The target is bacteriophage lambda head decoration protein D, from Nocardiaceae.

Target sequence: MAIAVATSRQALADAYKLLGGASTVWVSLHTSDPGSTGTAEAAGGSPAYARKQATWTSGTGGVLTATQVTIDVAAGTYTHAGFWTAVTGGTFVDKVAITSTTLGSQGQILVTPSYAQS

Starting minibinder sequence: MDEEYVLIARLRDGRITIFIYLVDKNGNEIPAAVDSTPFSGAPELFAELAAEQLSKAHNATFRLKEFEQ

A model of the two together, with the target as the first chain:
Amino acid sequence: MAIAVATSRQALADAYKLLGGASTVWVSLHTSDPGSTGTAEAAGGSPAYARKQATWTSGTGGVLTATQVTIDVAAGTYTHAGFWTAVTGGTFVDKVAITSTTLGSQGQILVTPSYAQS
Amino acid sequence: MDEEYVLIARLRDGRITIFIYLVDKNGNEIPAAVDSTPFSGAPELFAELAAEQLSKAHNATFRLKEFEQ
Repeated sequence: MAIAVATSRQALADAYKLLGGASTVWVSLHTSDPGSTGTAEAAGGSPAYARKQATWTSGTGGVLTATQVTIDVAAGTYTHAGFWTAVTGGTFVDKVAITSTTLGSQGQILVTPSYAQS
Repeated sequence: MDEEYVLIARLRDGRITIFIYLVDKNGNEIPAAVDSTPFSGAPELFAELAAEQLSKAHNATFRLKEFEQ
């Protein structure tokens, strides 16, 4: 039996959805490329920086959508988001470049994770 | 009764590629599909979950054979 391309692509998206466990992922922000281990993660600030949890929803044809998170960050330049299995520690499961965002003072960055075959 | 497929996963240049092969009754591995997506995370976990999700989606056996650099 031939494998249907749309079904295979959605199966892979659903695998991606599970990387953070239970269809969720903890979202971090980074001041430079996190590499393969999640380096350069944001810290400090008032309110203090903490990862925020997003929830994935499956689409069709290889698509996921996610809830938007609002992350409090100190002044600085943020270039990447990271995805993790836990609010602290955990396993670094993926990264994505964002539009480089420079804040001159404590503020918030909104991140909406997404996944699509591209 | 059930078709059997094997997967070889490769992470290269920020993309994970999943190569899917049908295993025939003589044990030959016949190319069946290739999918690729941007990915910079943990390739072994993703590939294992992909085999599981493909097995459910196609009601067939998909197993991860190896991870290729």

All structures and binding effects described here are computed, and only experiments could confirm them.

## Mutant 1: L49A

L49A scores about level with the starting design, which remains the baseline. Leu49, on the binder's helix, rests against target Ala15, Leu18 and Leu19, whereas alanine reaches only Ala15. Hydrogen bonds appear elsewhere, from binder Arg15 to target Ser118 and between the backbones of binder Ala42 and target Val93, and these may offset the lost packing.

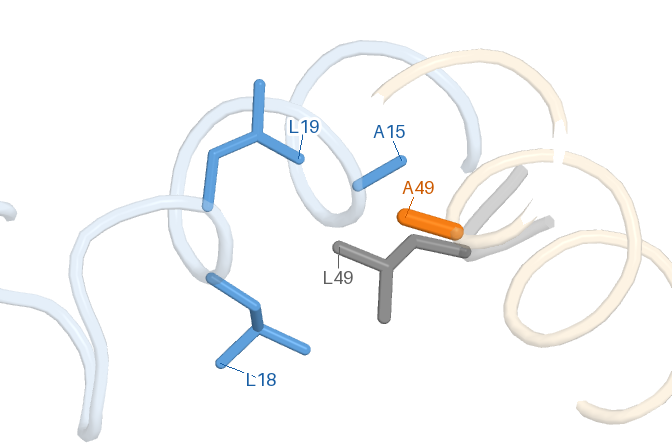
L49A beside target Ala15, Leu18 and Leu19, with the old side chain gray, the new one orange and target residues blue. Throughout, dashed lines are the polar contacts of just the one model drawn; some don't hold up in repeat predictions, and the text doesn't count them.

## Mutant 2: L54T

The replacement L54T is predicted to diminish binding and is set aside. Leu54 extends from the binder's helix to target Ser8 and Ala11, but threonine only grazes Ala11. The shorter, more polar side chain probably leaves this site underfilled, and its β-branching is also less suited to a helix.

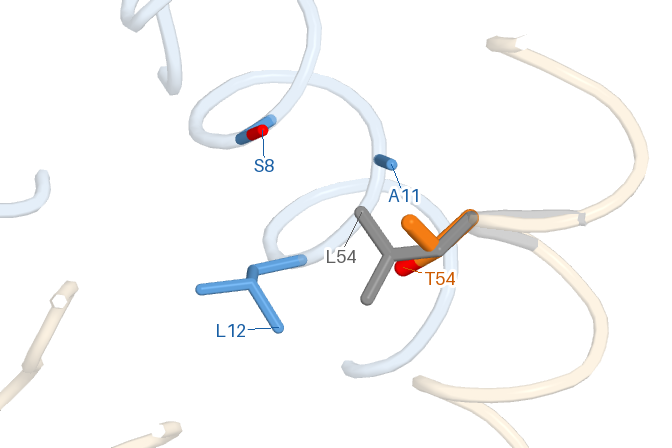
L54T with target Ser8, Ala11 and Leu12.

## Mutant 3: T37R

T37R is computed to be favorable and becomes the baseline. On the binder's third strand, threonine and arginine both lie against target Tyr115 and hydrogen-bond to it. The gains are elsewhere: binder Ala42 now meets target Val93 through packing and a backbone hydrogen bond, and binder Gln53 reaches target Leu18. The longer side chain may let the binder settle differently on the target.

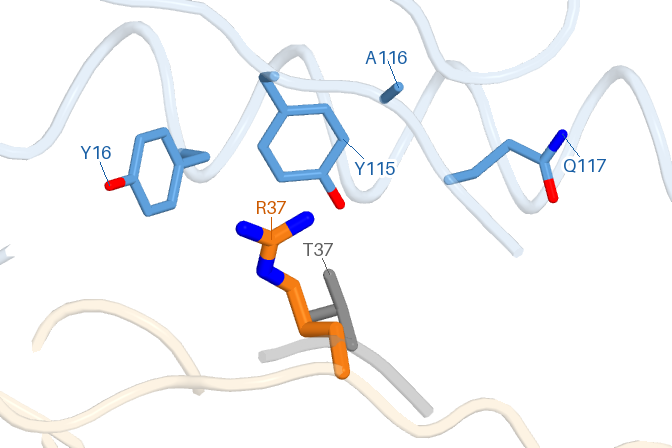
T37R with target Tyr16, Tyr115 and Gln117.

## Mutant 4: S40N

S40N makes no appreciable difference to the score, so serine stays. Either residue in this binder loop touches target Lys95 and hydrogen-bonds through its backbone to target Asp94, a bond that needs no particular side chain. Binder Asp35 gains contact with target Gln117, while binder Ala42 and Leu54 lose packing against target Val93 and Leu12, respectively.

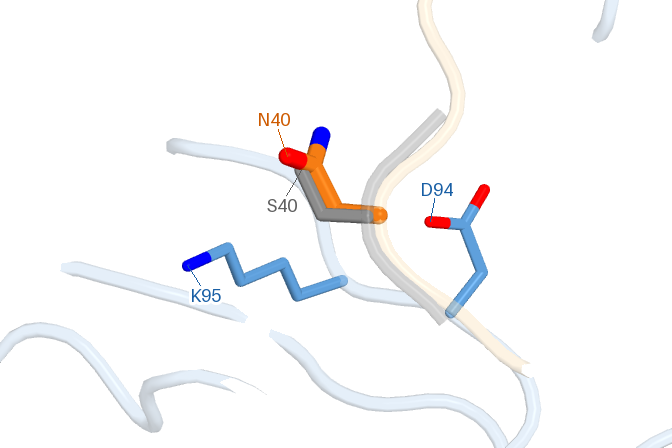
S40N with target Asp94 and Lys95.

## Mutant 5: L49V

The L49V mutant is predicted to bind about as well as the baseline and is not adopted. Valine preserves leucine's contacts with target Ala15, Leu18 and Leu19, although binder Ala42 parts from target Val93. With alanine also tolerated, this helix position appears undemanding about the size of its nonpolar side chain.

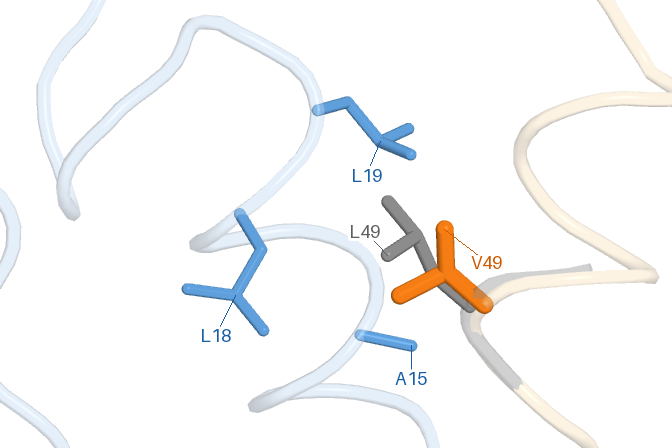
L49V with target Ala15, Leu18 and Leu19.

## Mutant 6: L54K

L54K scores far below the baseline and is discarded. Binder Leu54 sits against target Ser8, Ala11 and Leu12, but the mutant cannot be placed reliably on the target, so lysine's contacts are unknown. A plausible cause is the cost of burying a charge in a largely nonpolar patch.

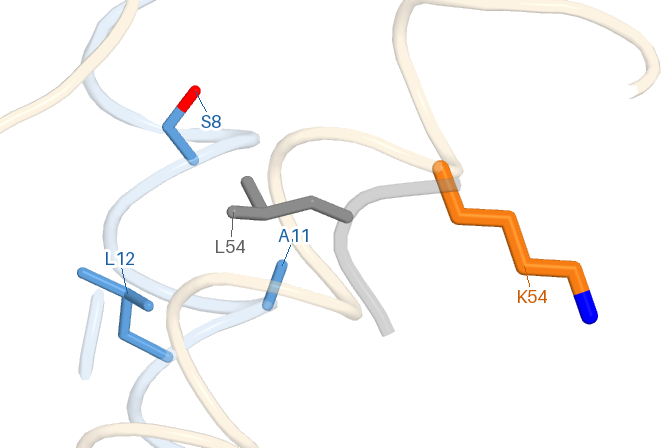
The L54K mutant laid onto the baseline's pose, with target Ser8, Ala11 and Leu12.

## Mutant 7: S40A

S40A is predicted to boost binding and joins T37R in the baseline. Alanine retains the loop's backbone hydrogen bond to target Asp94 and its contact with target Lys95, so the contacts do not explain the gain. Possibly a methyl group is cheaper to withdraw from water here than serine's hydroxyl.

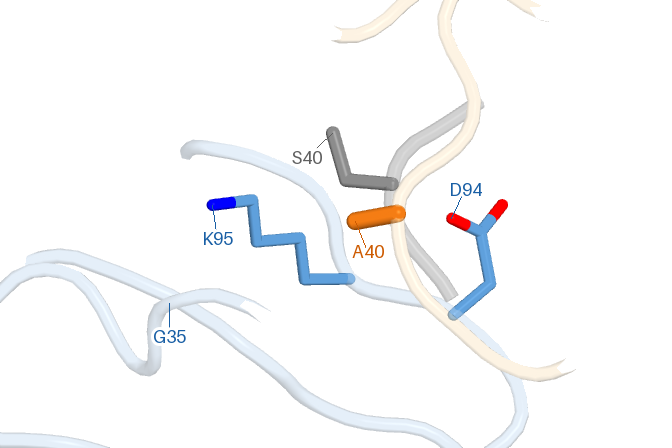
S40A with target Gly35, Asp94 and Lys95.

## Mutant 8: V34P

The V34P mutant is inferior by the score, and valine is retained. Neither residue makes lasting contact with the target from this site on the third strand. Binder Leu54 aside, the interface shifts in several places: binder Phe39 leaves target Asp94, while binder Gly41 gains a backbone hydrogen bond to target Val93 and binder Phe46 meets target Leu12. Proline lacks an amide hydrogen and restricts the backbone, so it may distort the strand.

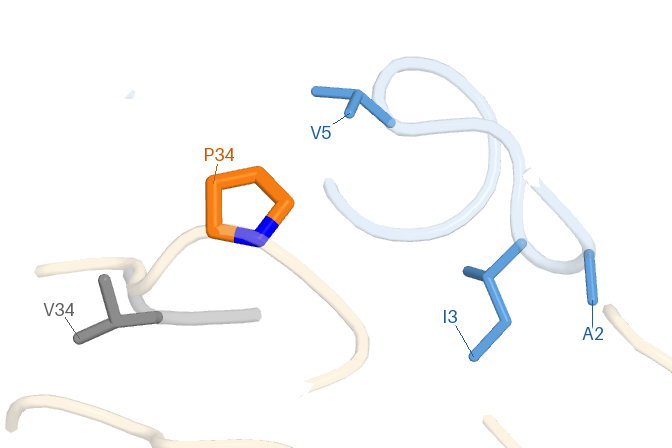
V34P with target Ala2, Ile3 and Val5.

## Mutant 9: F39L

F39L scores above the baseline and is carried forward. In the binder's loop, phenylalanine touches target Tyr16, Leu19 and Asp94, and leucine gives up only Leu19. Binder Ala40 now packs against Asp94, and the backbone hydrogen bond with target Val93 passes from binder Ala42 to Gly41. The smaller side chain seems to let the loop seat more comfortably.

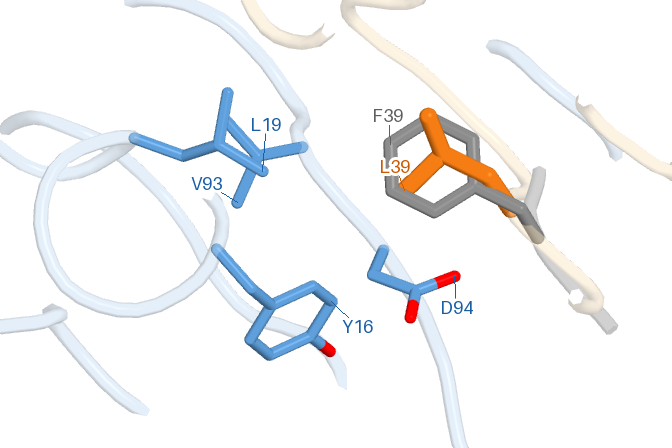
F39L with target Tyr16, Leu19, Val93 and Asp94.

## Mutant 10: R37T

Restoring threonine with R37T is computed to be unfavorable, so arginine stays. In the present baseline, binder Arg37 forms a salt bridge with target Asp94, lies against target Tyr16 and Tyr115, and hydrogen-bonds to the latter. Threonine keeps only that hydrogen bond. Binder Asp35 gains a salt bridge with target Arg9, but binder His58 loses its bond to target Ser8. Arginine's reach and charge probably both contribute.

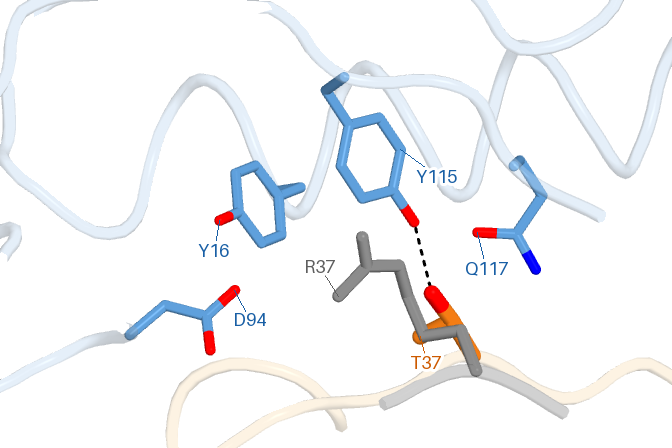
R37T with target Tyr16, Asp94, Tyr115 and Gln117.

## Mutant 11: A40I

The A40I mutant is predicted to bind worse and is dropped. Like alanine, isoleucine touches target Asp94 and Lys95, but it adds target Ser36 and Phe92, and its backbone bonds to Val93 instead of Asp94. Binder Gly41 also bonds to Phe92. Binder Leu39 leaves Asp94, and binder Arg37 exchanges its salt bridge and its contact with target Tyr16 for target Leu12 and Gln117. The extra bulk apparently shifts the loop's register.

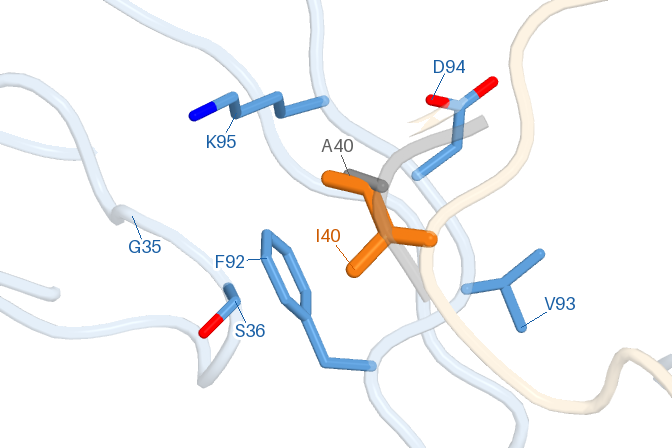
A40I with target Ser36, Phe92, Val93, Asp94 and Lys95.

## Mutant 12: F46L

F46L is far inferior by the score, leaving the baseline unchanged. From the binder's helix, both residues touch target Ala15, Tyr16 and Leu19; elsewhere, binder Ile20 loses contact with target Ile3. So small a change in contacts hardly accounts for the penalty. The broad aromatic ring may fill this hydrophobic surface more completely than leucine can.

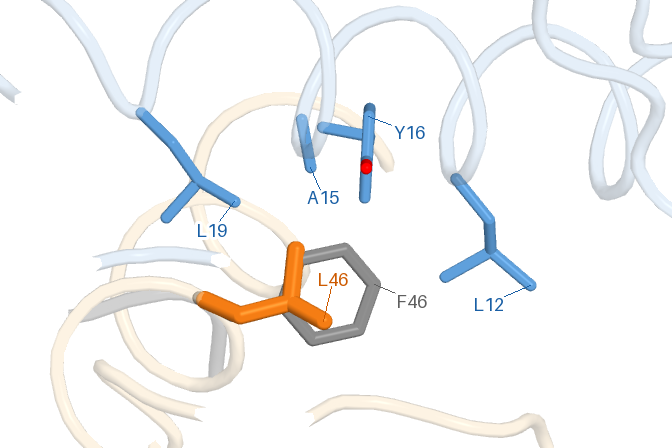
F46L with target Leu12, Ala15, Tyr16 and Leu19.

## Mutant 13: L22E

L22E is computed to be roughly neutral and is not kept. Leu22, on the binder's second strand, merely brushes target Met1, and glutamate finds no stable partner on the target. A charge is presumably tolerated because this position lies at the margin of the interface.

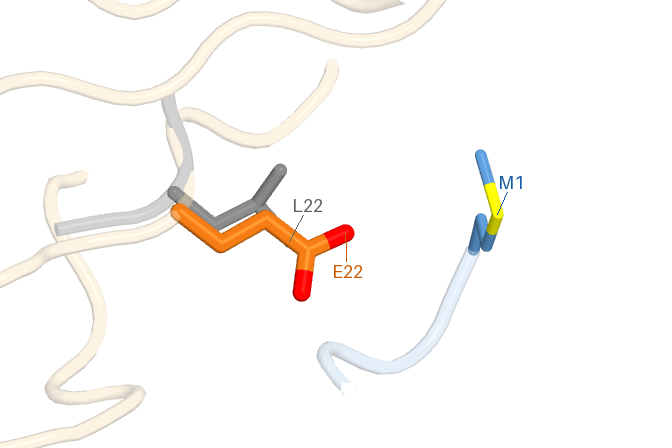
L22E with target Met1.

## Mutant 14: L54F

With L54F the design scores below the baseline, so leucine remains. Phenylalanine meets the same target residues, Ser8, Ala11 and Leu12, while binder Ile20 separates from target Ile3. Hydrophobicity alone seems insufficient. Taken with threonine and lysine, the result suggests a site that selects for leucine's size and shape as well.

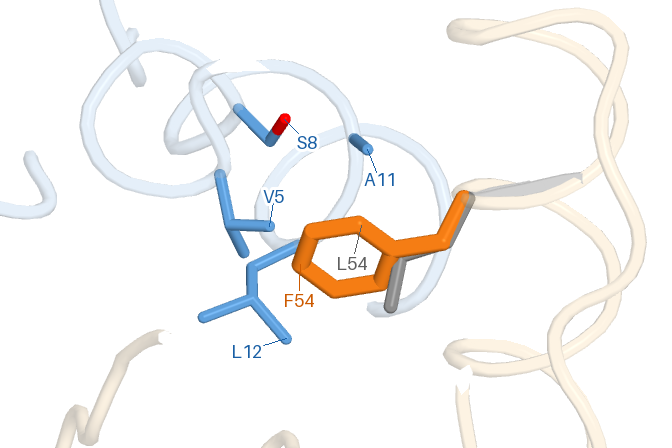
L54F with target Val5, Ser8, Ala11 and Leu12.

## Mutant 15: I20L and L54M

Together, I20L and L54M are predicted to diminish binding sharply, and neither is retained. On the binder's second strand, Ile20 packs against target Ile3, which leucine scarcely reaches. On the helix, methionine keeps target Ser8 and Ala11 but loses Leu12. Both conservative replacements thus appear to loosen nonpolar packing, though the penalty cannot be assigned to either alone.

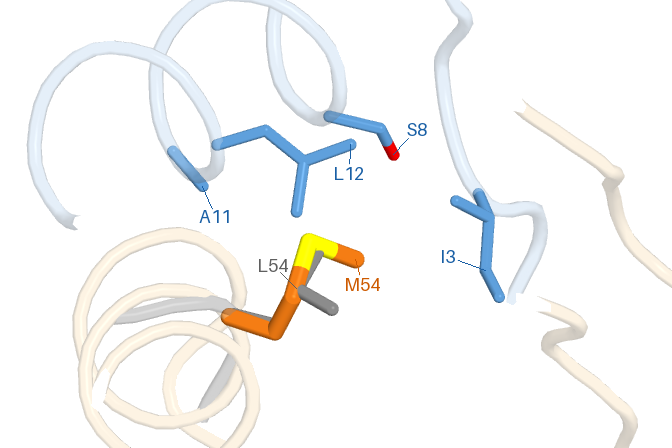
L54M with target Ile3, Ser8, Ala11 and Leu12.

## Mutant 16: A40S

The reversion A40S is computed to be unfavorable, and alanine stays. Serine keeps alanine's contacts with target Asp94 and Lys95 and even adds a hydrogen bond to Asp94. However, binder Arg37 again trades target Asp94 and Tyr16 for Leu12 and Gln117, and binder Ile20 loses target Ile3. The hydroxyl may compete with arginine for the carboxylate, so that the added bond costs more than it returns.

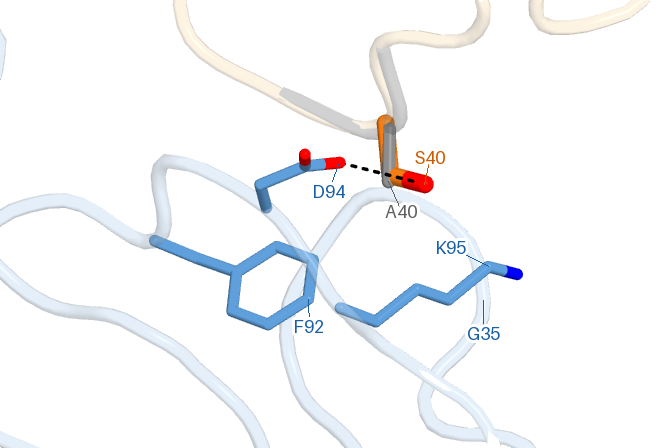
A40S with target Gly35, Phe92, Asp94 and Lys95.

## Mutant 17: L11Y and D35F

The mutant combining L11Y and D35F is superior by the score, and both replacements enter the baseline. Position 11, on the binder's first strand, has no persistent target contact with either side chain. On the third strand, Asp35 touches target Leu12 and hydrogen-bonds to target Gln117, whereas phenylalanine lies across Ser8, Arg9 and Leu12 of the target helix. This aromatic packing is a plausible source of the gain, but neither replacement is tested alone.

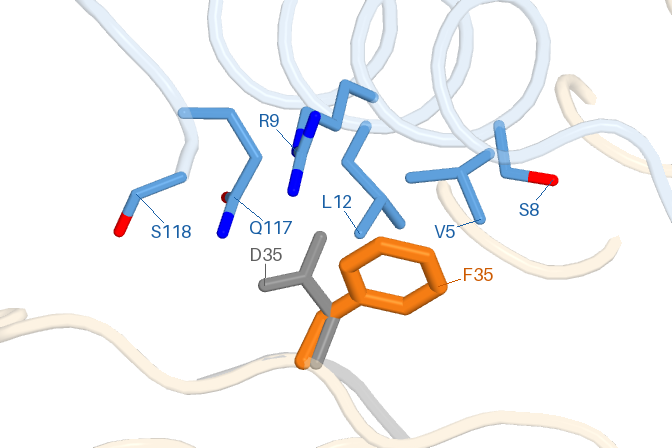
D35F with target Ser8, Arg9, Leu12 and Gln117.

## Mutant 18: A57I

A57I leaves predicted binding essentially unchanged and is not adopted. Ala57, on the binder's helix, only skims target Thr7 and Ala11, while isoleucine packs against both. Added contact evidently need not improve the prediction, perhaps because it is offset by isoleucine's weaker preference for a helix.

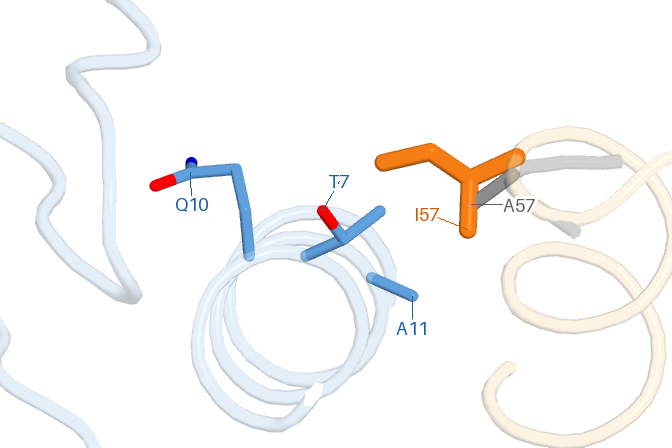
A57I with target Thr7, Gln10 and Ala11.

## Mutant 19: H58Y

H58Y scores on a par with the baseline, and histidine is retained. From the binder's helix, either ring touches target Ile3 and Thr7 and hydrogen-bonds to target Ser8. Tyrosine replaces packing against target Ala4 with a hydrogen bond to its backbone and, along with binder Phe62, reaches target Met1; binder Ile20 loses Ile3. The two polar aromatic residues appear to serve much the same role.

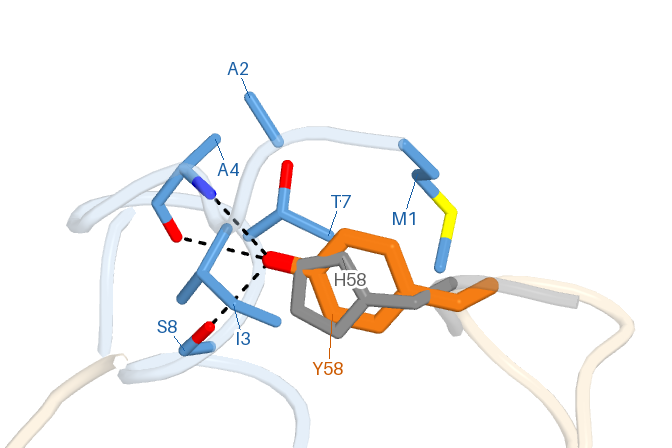
H58Y with target Met1, Ile3, Ala4, Thr7 and Ser8.

## The resulting design

The best design of the series carries L11Y, D35F, T37R, F39L and S40A. It scores far above the starting design, and its interface is modelled with confidence.

Final sequence: MDEEYVLIARYRDGRITIFIYLVDKNGNEIPAAVFSRPLAGAPELFAELAAEQLSKAHNATFRLKEFEQ

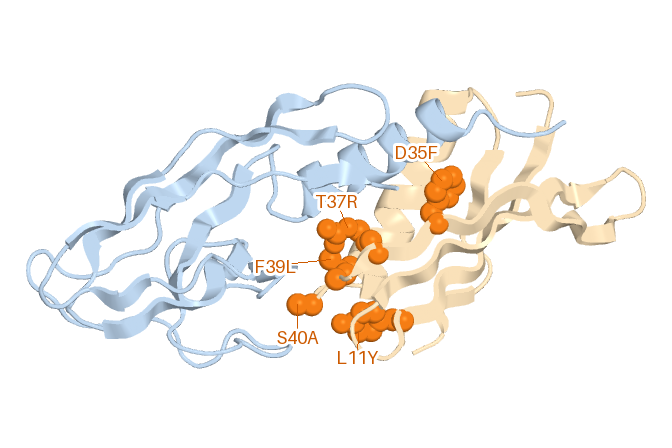
The whole final complex, with the target pale blue, the binder pale orange and the side chains that differ from the start as orange spheres.

## What the target wants from a binder

The predictions favor closely fitted nonpolar packing along the target helix from Ser8 to Leu19. Binder Phe46 and Leu54 are especially sensitive: the first is much preferred to leucine, and the second to threonine, phenylalanine and above all lysine. Binder Leu45, Leu49 and Gln53 extend this surface, with smaller nonpolar residues tolerated at 49. Binder Phe35, favored in combination with Tyr11, covers the same helix.

Around target Asp94 and Tyr115, the predictions favor a long, positive arginine at binder position 37, leucine over phenylalanine at 39, and a small, nonpolar alanine at 40. This arrangement accommodates both the salt bridge and the loop's backbone hydrogen bonds. Near the target's N-terminus, binder Glu3 and Tyr5 bond to the backbone of target Met1, binder Tyr5, Ile20 and Phe62 gather around target Ile3, and either histidine or tyrosine at binder position 58 supplies a hydrogen bond to target Ser8.

The predictions disfavor proline at binder position 34, isoleucine or serine at 40, and the pairing of I20L with L54M. Throughout, they appear to reward the fit of a side chain more than the mere addition of contacts.